The target is an SMI1/KNR4 family protein, possibly a single domain of it. Its site spans strands rich in aromatic residues and methionine, nearby loops, and an acidic helical stretch.

Target sequence: MIVQETGREPVTVYGVYWIEGERFYWVIPYEGYGGLMSLSHKDISVIDGSLSNDLFFYKDGDGRDMILHWAAEDILDDLVDCNPVAMTDFMSRLGV

Starting antibody Fv: VH: QVQLQESGPGLVKPSQTLSLTCSFSGFSILLLNAKLGWIRQPSGKGLEWLAYIRYSGKTYYNPSLKSRLTISKDTSKNQVSLKITSVTAADTAVYFCARRYNRPLDYWGQGTLVTVSS VL: DIQMTQSTSSLSASVGDRVTITCRASQRINGSVAWYQQKPGKAVKLLIYYGDSLESGVPSRFSGSGSGTDYTLTISSLQQEDFATYFCQQGYGQHWTFGQGTKLEIK

Binder residues are marked HC (heavy chain) or LC (light chain) and numbered sequentially along each chain. All structures and changes in binding here are computed, and none has been measured.

Q: The starting design, our first parent sequence, has no reliable pose from which to read contacts. What does LC S53N/Y92F do?

A: The predicted effect is negative. Adding an amide in CDR-L2 and removing a hydroxyl in CDR-L3 leaves the placement uncertain, with no contacts to explain the decline.

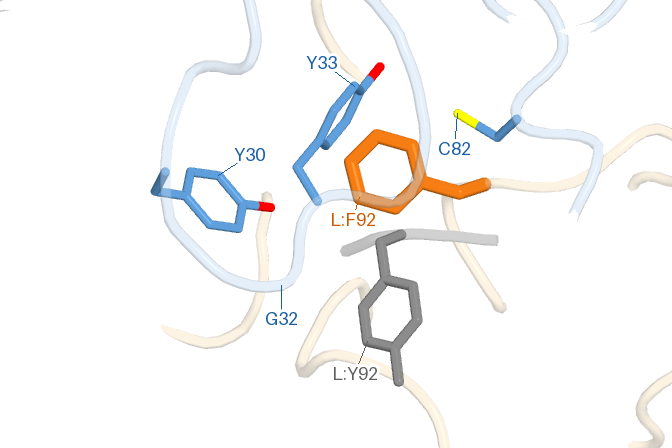
LC Y92F near target Y30, G32, Y33 and C82, with the old side chain gray, the new one orange and target residues blue. Each close-up shows one of several predicted models, with close polar atoms joined by dashes; some don't hold up in repeat predictions, and the text doesn't count them.

Q: What about HC Y101G with LC S32G/Y50H, which removes two side chains and shrinks a ring?

A: This mutant also has a negative predicted effect. Its pose remains unresolved, so the cause is unclear.

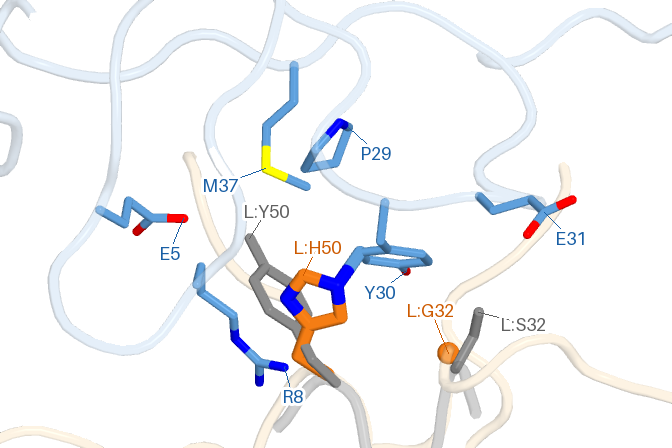
LC S32G/Y50H with target E5, R8, P29, Y30, E31 and M37.

Q: How does LC N30S, a smaller polar residue in CDR-L1, fare?

A: The effect is predicted to be negative, again with no dependable interface to interpret.

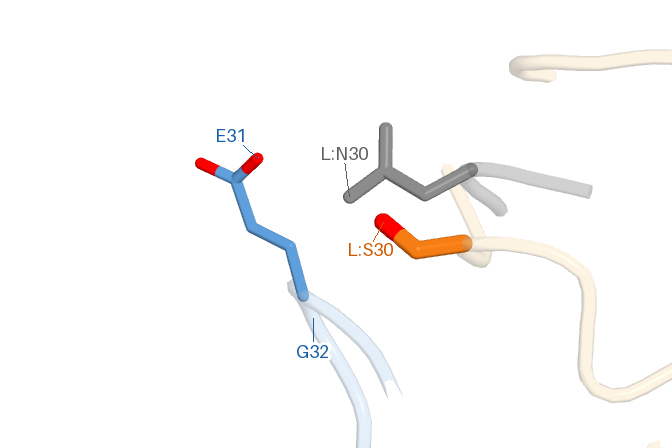
LC N30S with target E31 and G32.

Q: What follows from HC L32Y/R103Q, which adds a ring to CDR-H1 and removes a charge from CDR-H3?

A: The predicted effect is strongly positive, and this becomes the parent sequence. A defined pose appears, with HC Y32 nestled against target Y17, W26, R64 and M66 and hydrogen-bonded to target D60. HC Q103 only grazes target Y33. A ring with a polar tip plausibly suits that mixed pocket, though neither replacement is tested alone.

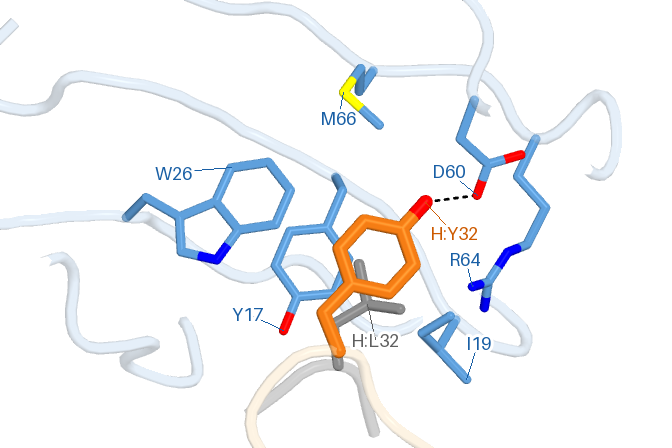
HC L32Y with target Y17, I19, W26, D60, R64 and M66.

Q: HC N33 hydrogen-bonds to target W26 and the L36 backbone and touches target S38 and V80. HC N102 rests on target M37 and S38, bonding to the latter's backbone. What does HC N33W/N102F/Q103K do?

A: It has a strongly negative predicted effect, and the pose becomes uncertain. Bulky rings probably cannot reproduce the asparagines' close hydrogen bonds, although the lysine may also contribute.

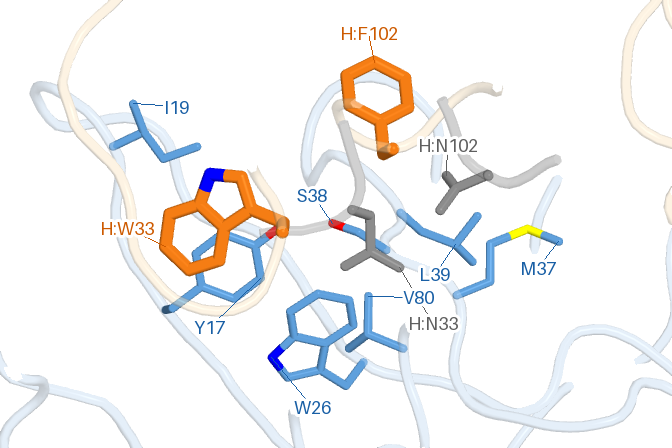
HC N33W/N102F with target Y17, I19, W26, M37, S38, L39 and V80.

Q: HC K35 forms a salt bridge with target D81, HC Y101 hydrogen-bonds to target S38, and HC F27 has no lasting contact. What about HC F27Y/K35N/Y101T?

A: The prediction is strongly negative, with no reliable placement. The shorter side chains at HC 35 and 101 may fail to reach those partners, but the replacements cannot be judged separately.

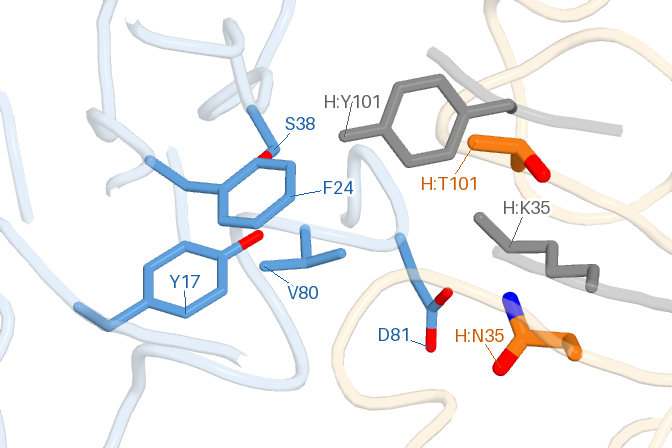
HC K35N/Y101T with target Y17, F24, S38, V80 and D81.

Q: HC R100 in CDR-H3 makes no consistent target contact. What happens with HC R100N?

A: The predicted effect is positive, and the replacement is kept. The asparagine also stays off the target, but HC Y55 gains contact with target D77, and HC Q103 with target C82. HC R54 loses packing against target D81, LC Y50 leaves target R8, and LC S32 loses its bond to target Y30. The benefit may be indirect, through loop shape.

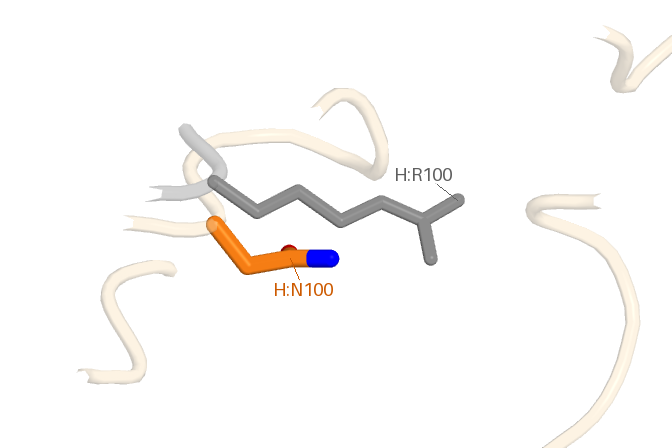
HC R100N, with no target residue near enough to draw.

Q: LC S32 now lacks a regular partner. What does LC S32E do?

A: Its predicted effect is negative. The glutamate touches and hydrogen-bonds to target Y30, while target D81 trades its salt bridge from HC K35 to HC K58. Such shifts may cost more than the new bond provides.

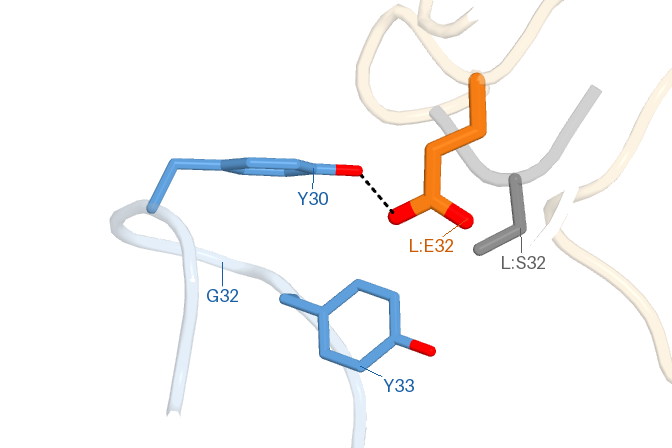
LC S32E with target Y30, G32 and Y33.

Q: HC K58 in CDR-H2 has no stable contact in the parent sequence. How does HC K58R fare?

A: The effect is predicted to be negative. Arginine forms salt bridges with target D78 and D81, but HC K35 loses target D81 and HC Y55 loses its hydrogen bond to target D77. The new pairings seem to displace more useful ones.

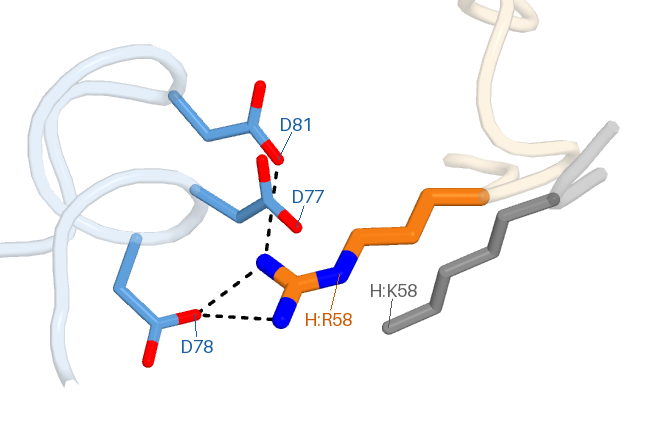
HC K58R with target D77, D78 and D81.

Q: HC L31 lies against target I19 and F24, and LC Y50 against target Y30, Y33 and M37. What about HC L31I with LC Y50T?

A: A negative effect is predicted. Isoleucine keeps the leucine's contacts, but threonine reaches only target Y30, and HC Y101 loses a bond to target S38. Reduced packing at LC 50 is a possible cause, though it is not isolated.

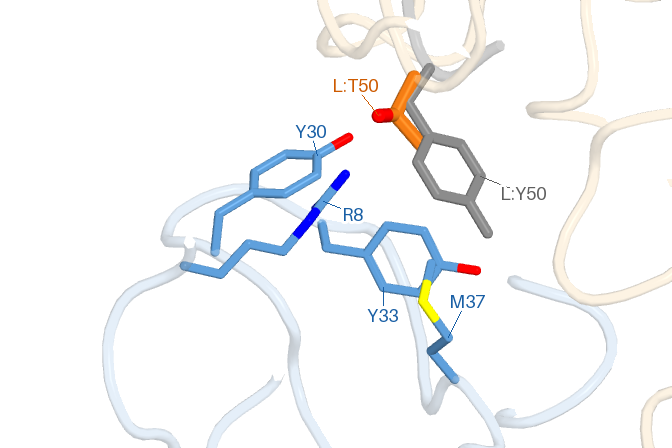
LC Y50T with target R8, Y30, Y33 and M37.

Q: HC Q103 bonds to the target V80 backbone and touches target C82, while LC S53 bonds to target R8. What does HC Q103L with LC Y50M/S53N do?

A: The predicted effect is positive, and all three enter the parent sequence. HC L103 sits against target Y33 and C82, LC M50 meets target Y33, and LC N53 touches and hydrogen-bonds to target Y30. The HC N102 backbone gains a bond to target Y33, while HC L31 leaves target I19. Nonpolar side chains gathering around target Y33 may explain the gain.

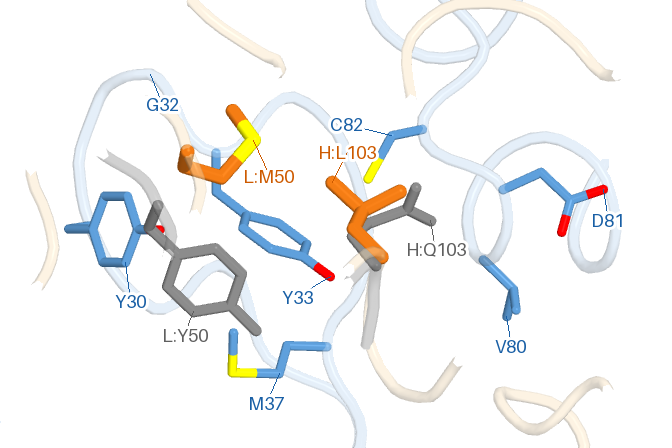
HC Q103L and LC Y50M with target Y30, G32, Y33, M37, V80, D81 and C82.

Q: With HC K58 still unpaired and LC M50 on target Y33, what comes of HC K58R with LC M50Y?

A: The predicted effect is strongly negative. Arginine pairs with target D77, and tyrosine covers target Y33 and C82, which HC L103 loses. The ring may crowd out the leucine, but either replacement could be responsible.

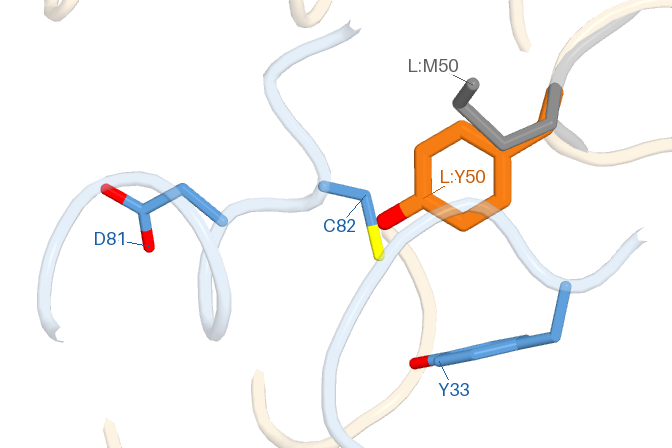
LC M50Y with target Y33, D81 and C82, the old binder overlaid on the new pose.

Q: HC L31 touches target F24, HC N102 engages target Y33, M37 and S38, and HC L103 meets target Y33 and C82. What about HC L31F/N102Y/L103I?

A: This mutant's predicted effect is strongly negative, and no dependable pose remains. As before, an aromatic at HC 102 accompanies the lost pose, suggesting limited room, though both mutants carry other changes.

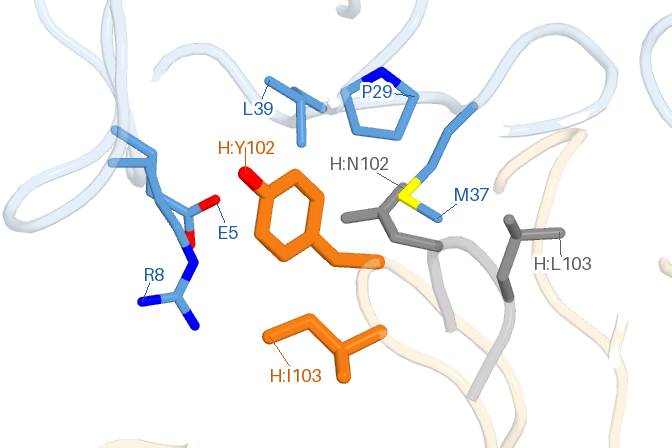
HC N102Y/L103I with target E5, R8, P29, M37 and L39, the old binder overlaid on the new pose.

Q: HC S28 brushes target I19 and E20, HC Y32 fills its pocket, and LC N53 bonds to target Y30. What does HC S28Y/Y32I with LC N53I do?

A: A large negative effect is predicted. HC I32 retains target Y17 and W26 but loses D60, R64 and M66. LC I53 touches target Y30 without bonding, and HC Y28 merely skims target E22. Isoleucine's side chain cannot hydrogen-bond and fills less space than tyrosine, which probably matters here.

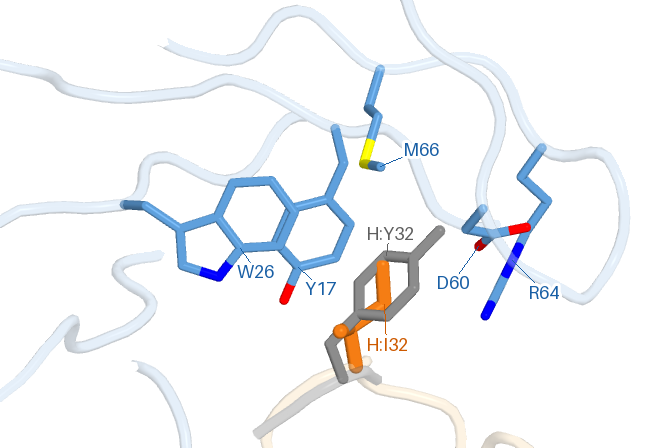
HC Y32I with target Y17, W26, D60, R64 and M66.

Q: What does LC M50Y do alone, replacing the methionine on target Y33?

A: Its predicted effect is strongly negative. Tyrosine touches target Y30 and Y33, but HC Y101 loses its bond to the target S38 backbone. Despite contacts gained elsewhere, the rigid ring seems to fit this parent sequence less well than flexible methionine.

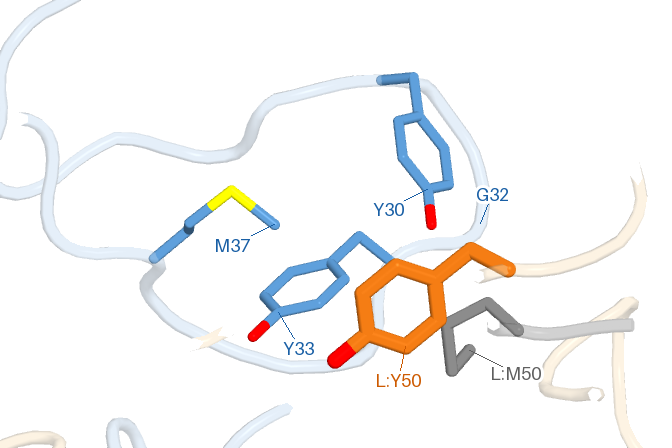
LC M50Y with target Y30, G32, Y33 and M37.

Q: And HC K58R alone, replacing the unpaired lysine in this parent sequence?

A: The prediction is strongly negative. Arginine pairs with target D78, but HC Y55 loses packing against target D77, HC Y101 its bond to the target S38 backbone, and HC L103 its contact with target C82. Again, an added salt bridge appears to disturb existing contacts.

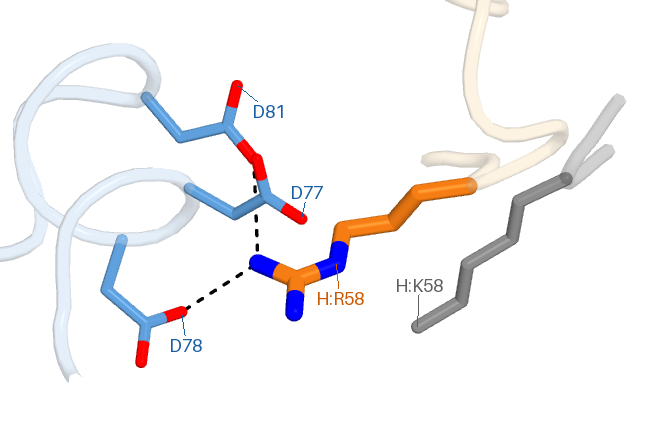
HC K58R with target D77, D78 and D81.

The best design carries HC L32Y/R100N/R103L and LC Y50M/S53N. It has a confidently modelled interface and far better predicted binding than the start.

Final sequence: VH: QVQLQESGPGLVKPSQTLSLTCSFSGFSILLYNAKLGWIRQPSGKGLEWLAYIRYSGKTYYNPSLKSRLTISKDTSKNQVSLKITSVTAADTAVYFCARNYNLPLDYWGQGTLVTVSS VL: DIQMTQSTSSLSASVGDRVTITCRASQRINGSVAWYQQKPGKAVKLLIYMGDNLESGVPSRFSGSGSGTDYTLTISSLQQEDFATYFCQQGYGQHWTFGQGTKLEIK

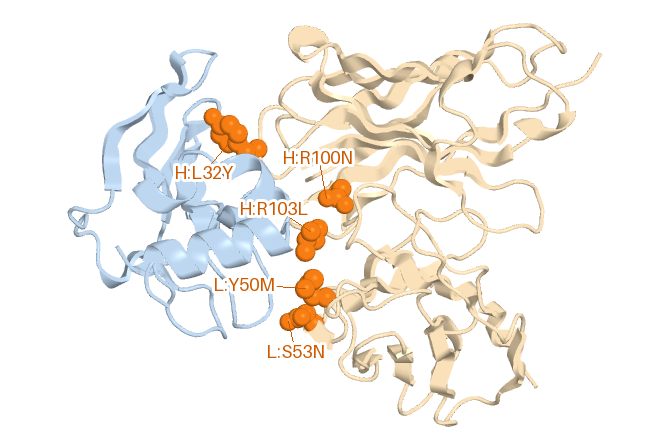
The final complex, with the target pale blue, the binder pale orange and side chains that differ from the start as orange spheres.

The predictions favor an interface led by the heavy chain. Tyrosine at HC 32 packs among the target's strand residues and bonds to target D60, while compact asparagines at HC 33 and 102 and tyrosine at HC 101 bond to the target backbone. HC K35, R54 and Y55 supply charged and polar partners for target D77 and D81, with neutral asparagine preferred to arginine at HC 100. Nonpolar HC L103 and LC M50 suit target Y33, and polar LC N53 suits target Y30.

The predictions disfavor arginine at HC 58, glutamate at LC 32 and a return to tyrosine at LC 50, even though each makes new contacts. Less certainly, they argue against bulky rings at HC 33 and 102 and an aliphatic side chain at HC 32.